Interviewer: The target is a tail assembly chaperone from Bradyrhizobium.

Target sequence: MTETPKKKLKLSSMKVDLDKEREGSWEPALDIDPDISWFVRSTNYGPFKTARDAVQIRLSRKHGNNVPDDVLAEEYGKLAVQHLLLGWEGLAEDDEITDIPYSPEKARDILTDPAYRLIRGSIYMAASRVGIGEAEFVGAGAKN

Starting minibinder: SEEEARLSALFLVLIAFATEWYKAKGDPEKQAQVKEDMREFAEEQGFSPDDPEGRLVAEFIKALGDPDLMERLIIRM

Predicted structure:
Amino acid sequence: MTETPKKKLKLSSMKVDLDKEREGSWEPALDIDPDISWFVRSTNYGPFKTARDAVQIRLSRKHGNNVPDDVLAEEYGKLAVQHLLLGWEGLAEDDEITDIPYSPEKARDILTDPAYRLIRGSIYMAASRVGIGEAEFVGAGAKN
Amino acid sequence: SEEEARLSALFLVLIAFATEWYKAKGDPEKQAQVKEDMREFAEEQGFSPDDPEGRLVAEFIKALGDPDLMERLIIRM
């Protein structure tokens, strides 16, 4: 008997939101604090992937498997500023009160600085989530 | 390539596990359970340590909590 009820994947739950991928989405900085937010495009955004692939080829030819931290910051920081990062909320100056408003110039300064690799990493993590929903199941065997 | 497509799809699932892992910040027992759930997921899918999928899962689990490894993995994928 092949008629045993089985859970079914709801097809639309696997649909990626292509508009968010291209235009961006507010994503919490879960690795730092959810009150911090990045406005980012997806790492699946075509222009980012094209530029990333070119950078990876060039860096592999020049540095092999041992790319220095300052080169990583310069190259992958620039890619993020150019293609992914569009805004932020929740960054402050050392005085604890003054917000640092987003600007492309400030973003470049931060993301190409190897001392801020944790900020760059948080932005890439947020970008990896853009446009992706949770799989949803229907039917009698949803827990199978 | 077909392998790249399979690994890209797997990576999306792994990011969902990572999201739960980060949400469990401050709860080491729950964070350990997420890692164990990822290992159980790989076993349920039939991935072996010798398969590209099994290697990706193992690499991803190591990268949880290591920001430098996680960044490199995300950029590579």

Designer: All structures and binding outcomes here are computed, not measured.

Interviewer: Binder Tyr22 rests against target Leu30, Asp31 and Met125, while Met77 grazes target Arg52. Does Y22Q+M77D at least match the starting design?

Designer: No, its predicted binding falls short. Both positions keep their neighbours, and binder Thr19 gains target Arg129. Two more polar side chains may be less favorable here, but the contacts don't settle it.

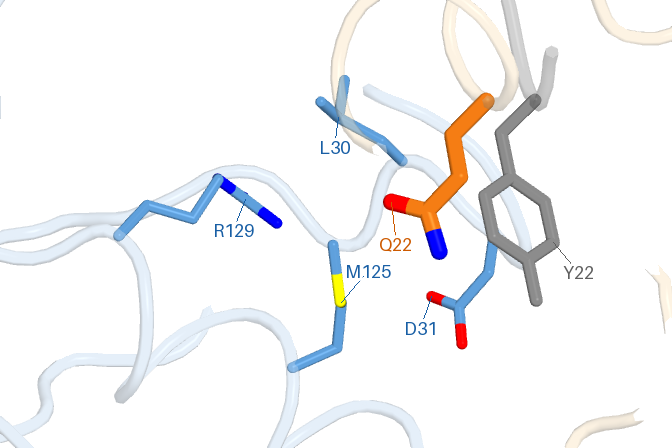
Y22Q, old side chain gray and new orange, with target Leu30, Asp31 and Met125 in blue. Here and below, any dashes link polar atoms that lie close in one sampled model; some don't hold up in repeat predictions, and the text doesn't count them.

Interviewer: Binder Ala16 has no steady contact, and Pro67 lies against target Leu118. Could A16R+P67S weaken the interaction?

Designer: Unlikely; it is predicted to strengthen it, and becomes the current lead. Arg16 reaches target Met14 and Ile132 and hydrogen-bonds to the Gly133 backbone, while Ser67 only skims the surface. The longer reach plausibly helps, though neither mutation is tested alone.

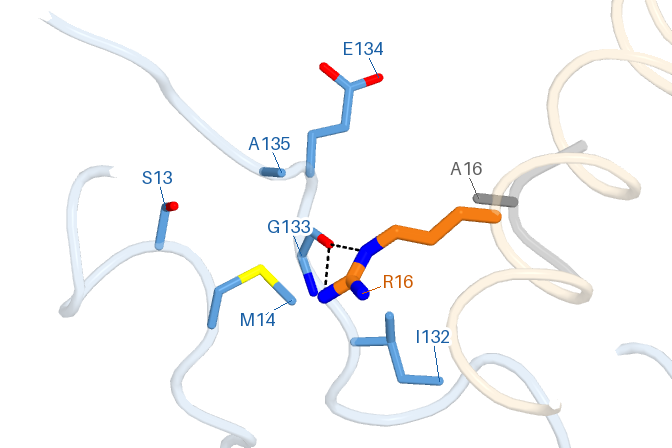
A16R with target Met14, Ile132 and Gly133.

Interviewer: Binder Glu20 sits near the like-charged target Glu134, and Lys23 touches target Leu30. Does E20A+K23R improve complementarity?

Designer: Not enough to shift predicted binding, so the current lead stays. The like-charge pairing disappears and Arg23 forms a salt bridge with target Glu134. Perhaps water screens these charges.

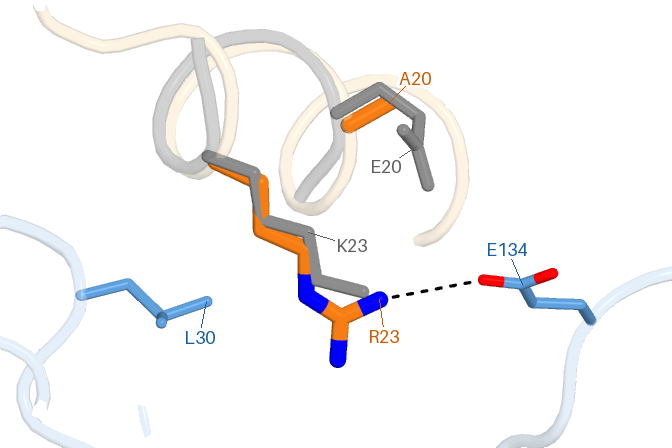
E20A+K23R with target Leu30 and Glu134.

Interviewer: R16L+T19I+K23H+S67Q replaces the binder's arginine at target Gly133, its lysine at target Leu30, and two lightly touching residues. Is that likely to strengthen binding?

Designer: No, predicted binding is far weaker. Leu16 meets target Leu9, Ile132 and Ala135 but loses the backbone hydrogen bond. Ile19 contacts target Arg129, and Gln67 hydrogen-bonds to target Asp31 and Leu118. With so much gained, the contacts don't explain the drop.

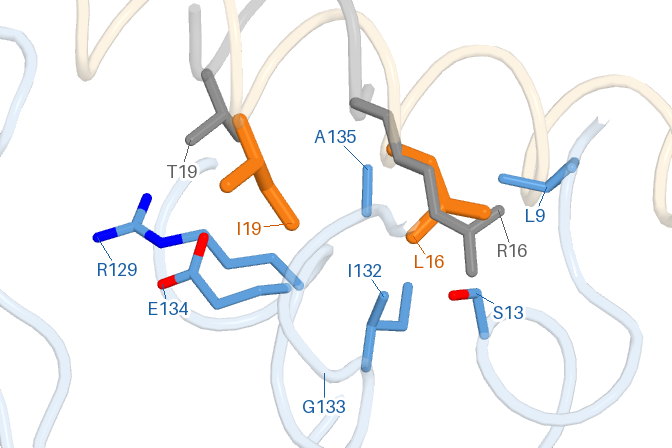
R16L+T19I with target Leu9, Arg129 and Ile132.

Interviewer: Binder Ile15 lies on target Ser128 and Arg129, and Ile75 on target Arg52, Tyr76 and Tyr124. Would I15E+E20D+S67D+I75L be a stronger or weaker candidate?

Designer: Much weaker, by prediction. Glu15 trades its packing for a hydrogen bond to target Ser128, Leu75 loses target Arg52, and binder Asp68 loses its salt bridge to target Arg117. Burying a charge at position 15 may be part of the cost.

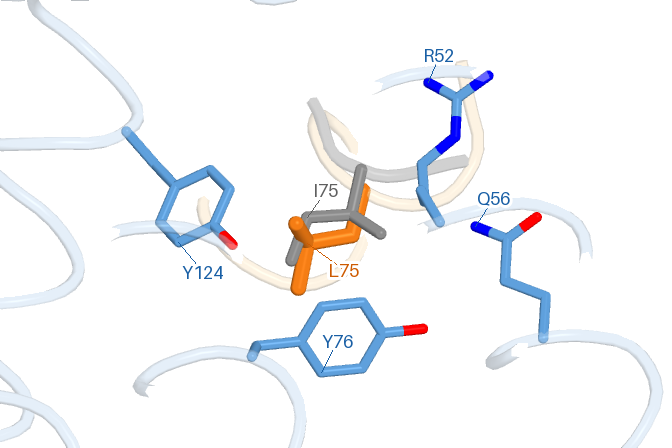
I75L with target Arg52, Gln56, Tyr76 and Tyr124.

Interviewer: I15V+D37N trims that same Ile15 and changes binder Asp37, which has no steady contact. Does it hold up against the current lead?

Designer: Yes, it is predicted to match it, without replacing it. Val15 keeps target Ser128 and Arg129 and adds Ile132, so a smaller branched hydrophobe seems sufficient.

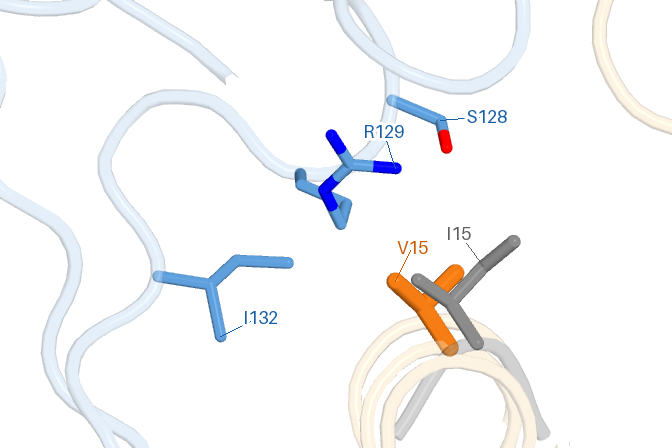
I15V with target Ser128, Arg129 and Ile132.

Interviewer: Binder Tyr22 and Met70 share target Met125, Asp68 pairs with target Arg117, and Arg72 brushes target Leu72. Could Y22H+D68Y+M70L+R72Y weaken the interaction?

Designer: Yes, the predicted loss is large. His22 and Leu70 keep their partners, but Tyr68 gives up the salt bridge and neither new tyrosine settles against the target. The missing charge pair may contribute.

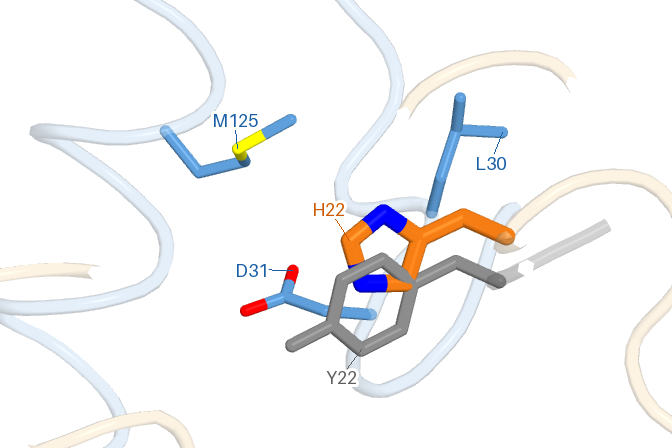
Y22H with target Leu30, Asp31 and Met125.

Interviewer: Binder Arg16 bonds to target Gly133, and Ile74, in helix 4, nestles among target Thr43, Tyr124, Met125 and Ser128. Does R16V+I74H improve the fit?

Designer: No, modelled binding worsens sharply. Val16 shifts to target Leu9 and Ala135, while His74 keeps only target Tyr124 and Met125. Binder Glu71 and Ile75 both lose that tyrosine, suggesting that a polar ring fits poorly at 74 and disturbs its neighbours.

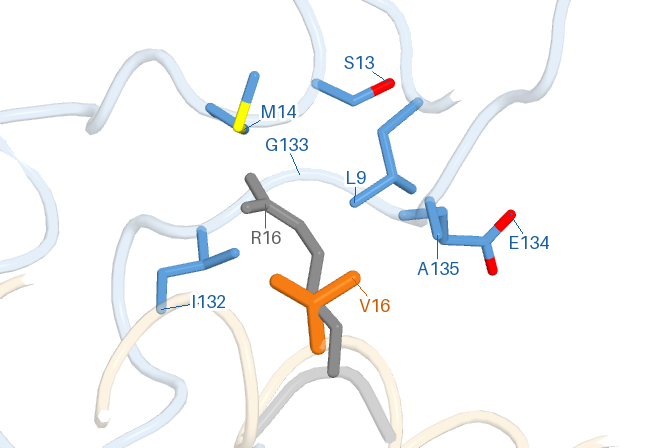
R16V with target Leu9, Gly133 and Ala135.

Interviewer: Binder Leu12 touches target Ile132, and Tyr22 covers target Leu30, Asp31 and Met125. Is L12I+E20A+Y22L+K23R likely to strengthen binding?

Designer: Yes, that is the prediction, and all four mutations enter the current lead. Ile12 and Leu22 keep the same partners, Arg23 pairs with target Glu134, and binder Glu44 gains target Lys6. Since E20A+K23R alone looks neutral, a better aliphatic fit at 12 or 22 probably contributes.

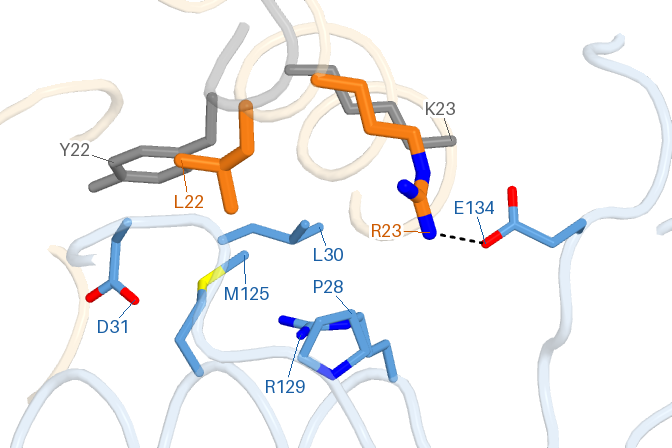
Y22L+K23R with target Leu30, Asp31, Met125 and Glu134.

Interviewer: Binder Arg16 now bonds to target Ser13, Arg23 and Glu71 pair with target Glu134 and Arg120, and Gln45 has no steady partner. Would R16E+R23L+Q45Y+E71M be stronger or weaker?

Designer: Weaker, the prediction suggests. The hydrogen bond and both salt bridges go, as does binder Asp68's bridge. Tyr45 gains target Lys7, Lys8 and Leu9, apparently too little to compensate.

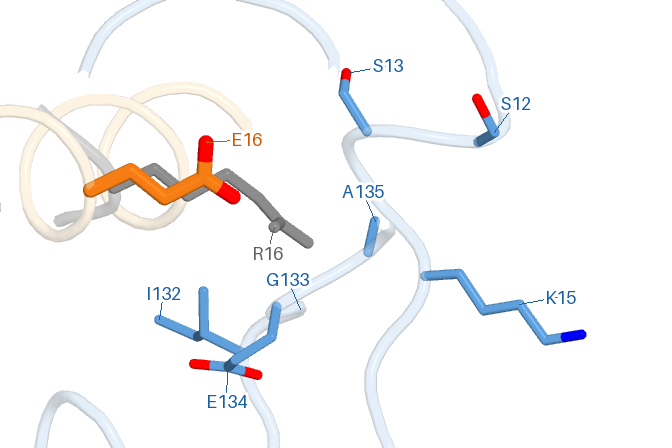
R16E with target Ser13, Ile132 and Glu134.

Interviewer: F17L+Q45W+E71F+R72M also removes the bridge to target Arg120, and replaces binder Phe17 and Arg72, which only graze the target. Is it at least as good as the current lead?

Designer: Yes, predicted binding is about equal, so the current lead stays. Phe71 lies against target Tyr76 and Tyr124, while the other three make no steady contact. Aromatic packing may stand in for the salt bridge.

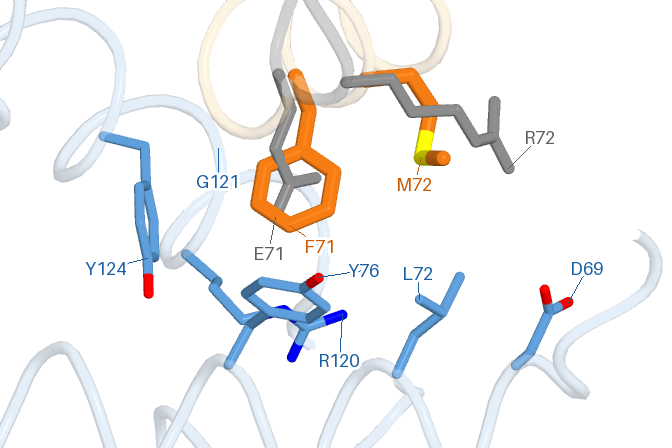
E71F+R72M with target Tyr76, Arg120 and Tyr124.

Interviewer: Binder Ile15 and Ile74 both pack around target Ser128, and Lys25 bonds to the target's Asp31 backbone. Could I15V+F17L+K25M+I74K weaken the interaction?

Designer: Yes, severely in the prediction, which finds no reliable bound arrangement. I15V and F17L appear in earlier neutral variants, so suspicion falls on a charge in Ile74's largely hydrophobic site, or on losing Lys25.

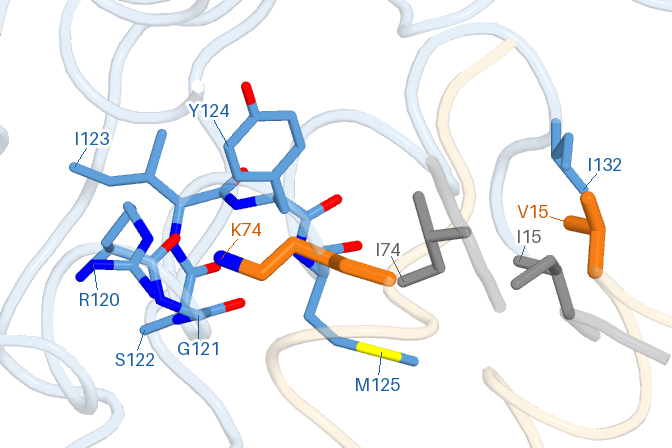
I74K+I15V laid onto the earlier design's pose, with target Tyr124, Met125 and Ile132.

Interviewer: Binder Ile12 contacts target Ile132, and the terminal Met77 brushes target Arg52. Does I12M+M77R improve complementarity?

Designer: No, computed binding is far worse. Met12 adds target Val16, but binder Glu44 and Glu71 lose target Lys6 and Tyr124. Methionine's flexibility, or placing Arg77 near a target arginine, could be responsible.

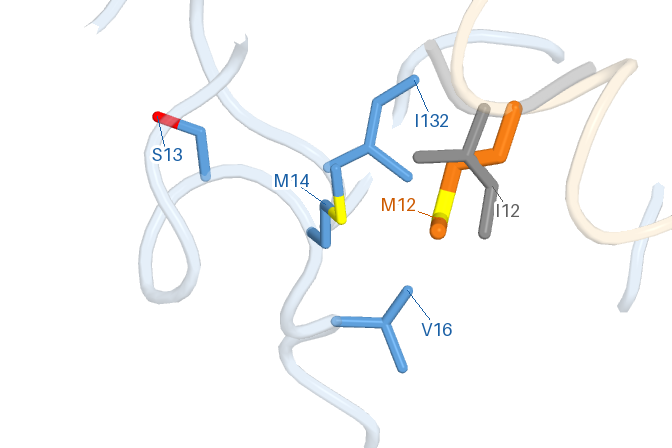
I12M with target Val16 and Ile132.

Interviewer: Binder Glu40 and Gln45, in helix 2, make no steady target contact. Is E40Q+Q45A likely to strengthen binding?

Designer: No, it is predicted to weaken it greatly. Neither new residue engages the target, and the contacts offer no explanation.

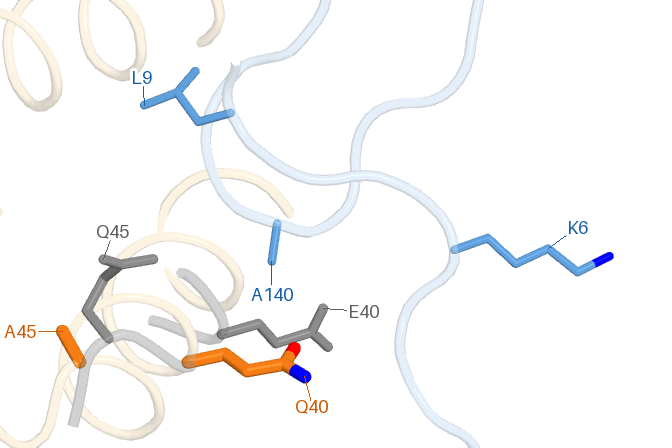
E40Q+Q45A with target Lys6, Leu9 and Ala140.

Interviewer: Binder Ala18 scarcely reaches target Met125, while Ile75 sits against target Arg52, Tyr76 and Tyr124. Would A18L+I75V be a stronger or weaker candidate?

Designer: Stronger, by prediction, and it becomes the current lead. Leu18 takes over target Met125 from binder Leu22. Val75 keeps all three partners and its backbone hydrogen bond to target Arg52, and binder Glu71 gains packing against target Tyr76 and Arg120. Leucine may fill a gap while valine lets helix 4 settle, but their effects aren't separated.

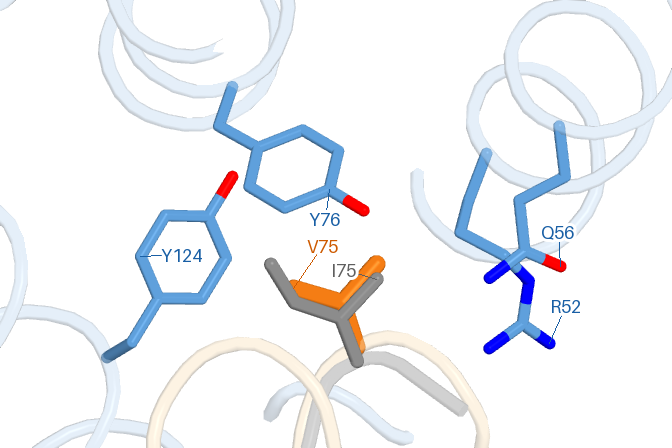
I75V with target Arg52, Tyr76 and Tyr124.

Interviewer: Binder Leu18 now covers target Met125, and Phe41 meets target Phe137. Does L18R+F41I clear the bar set by the current lead?

Designer: No, its predicted binding falls far short. Arg18 pairs with target Asp31 but approaches the like-charged Arg129, Ile41 loses contact, and binder Lys25 loses its hydrogen bonds. Repulsion and lost aromatic packing may outweigh the new bridge.

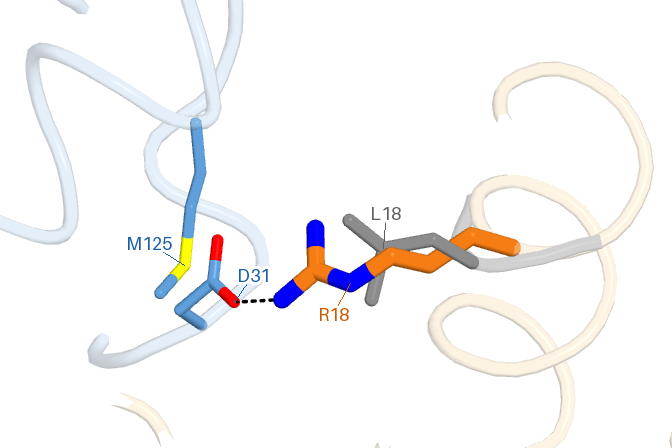
L18R with target Asp31 and Met125.

Interviewer: Binder Ile15 spans target Ser128, Arg129 and Ile132, and Phe17 now leans on target Phe137. Could I15S+F17I weaken the interaction?

Designer: Yes, a large loss is predicted, with no dependable placement of the binder. Small, polar serine and the missing ring probably leave helix 1 too little hydrophobic surface.

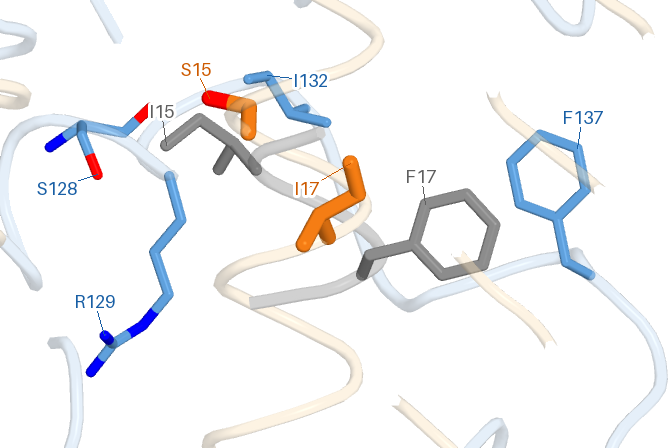
I15S+F17I laid onto the earlier design's pose, with target Ser128, Arg129, Ile132 and Phe137.

Interviewer: Binder Met70 touches target Met125, and Val75 sits by target Arg52, Tyr76 and Tyr124. Does M70K+V75Y improve the fit?

Designer: No, modelled binding is much worse. Tyr75 hydrogen-bonds to target Gln56 and Arg120 but leaves Arg52, and binder Asp68 loses its salt bridge. Lys70 still touches target Met125. A charge beside that nonpolar residue, or crowding by the tyrosine, could explain it.

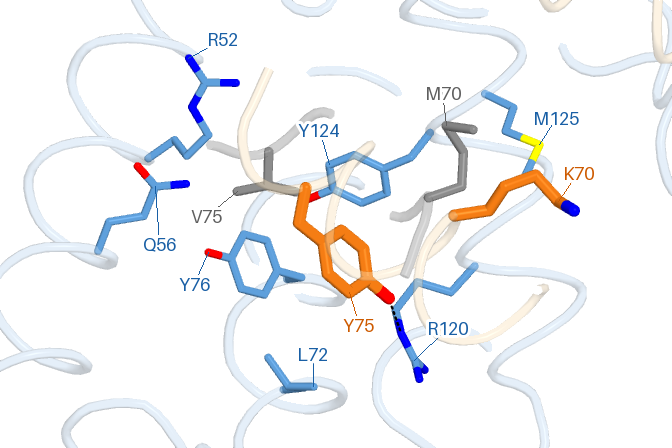
M70K+V75Y with target Arg52, Gln56, Arg120 and Met125.

Interviewer: Binder Arg16 lies along target Ile132, Ala135 and Glu136, and Arg23 contacts target Leu30 and Glu134. Is R16V+R23K likely to strengthen binding?

Designer: No, it is predicted to be neutral, and is not kept. Lys23 preserves the packing and salt bridge, while Val16 touches only target Ala135. Arg16 thus seems dispensable here, which points to I74H in the earlier R16V+I74H loss, though the background differs.

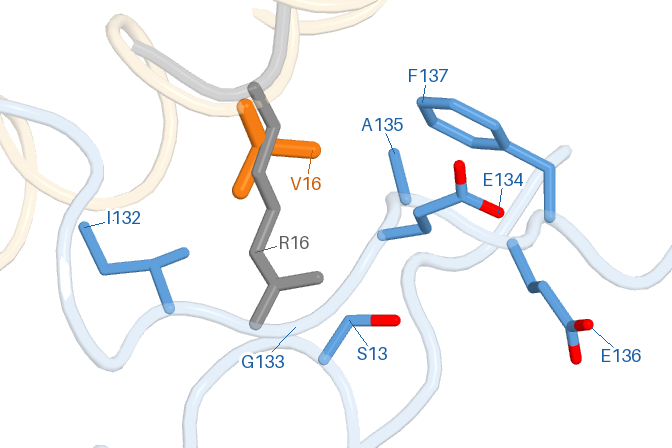
R16V with target Ile132, Ala135 and Glu136.

Interviewer: Which design is best overall?

Designer: The one carrying L12I+A16R+A18L+E20A+Y22L+K23R+P67S+I75V. It is predicted to bind far better than the start, with a confidently modelled interface.

Its sequence: SEEEARLSALFIVLIRFLTAWLRAKGDPEKQAQVKEDMREFAEEQGFSPDDPEGRLVAEFIKALGDSDLMERLIVRM

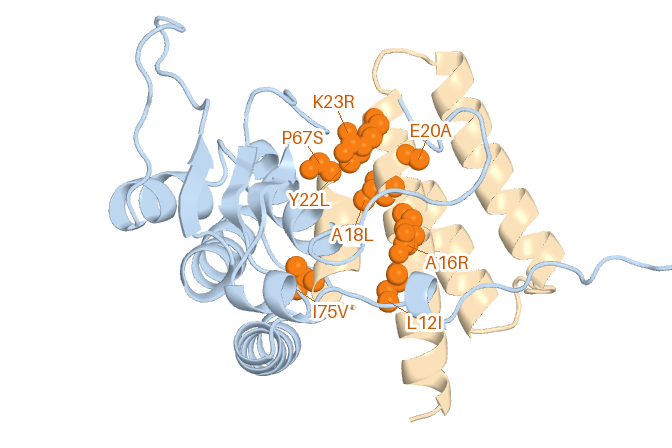
The final complex, target pale blue and binder pale orange, with side chains that differ from the start as orange spheres.

Interviewer: What does this target want from a binder?

Designer: The predictions favor hydrophobic packing from helices 1 and 4, though grouped mutations make each position's role an inference. On helix 1, that means isoleucine at 12 and isoleucine or valine at 15 against target Ile132, and leucines at 18 and 22 against target Met125 and Leu30. Binder Phe17, with Phe41 from helix 2, meets target Phe137. On helix 4, they favor Met70, Ile74 and a compact Val75 over target Met125, Tyr124 and Tyr76.

Around that core, they favor a positive residue at 23 for target Glu134, Asp68 for target Arg117, and Lys25 for the target backbone at Asp31 and Ile32. Binder position 71 appears to accept glutamate or phenylalanine, and 16 arginine or valine.

Variants with polar or charged side chains at binder positions 15, 18, 70 or 74, or a bulky ring at 75, all fare much worse in predicted binding, even when they gain a hydrogen bond or salt bridge.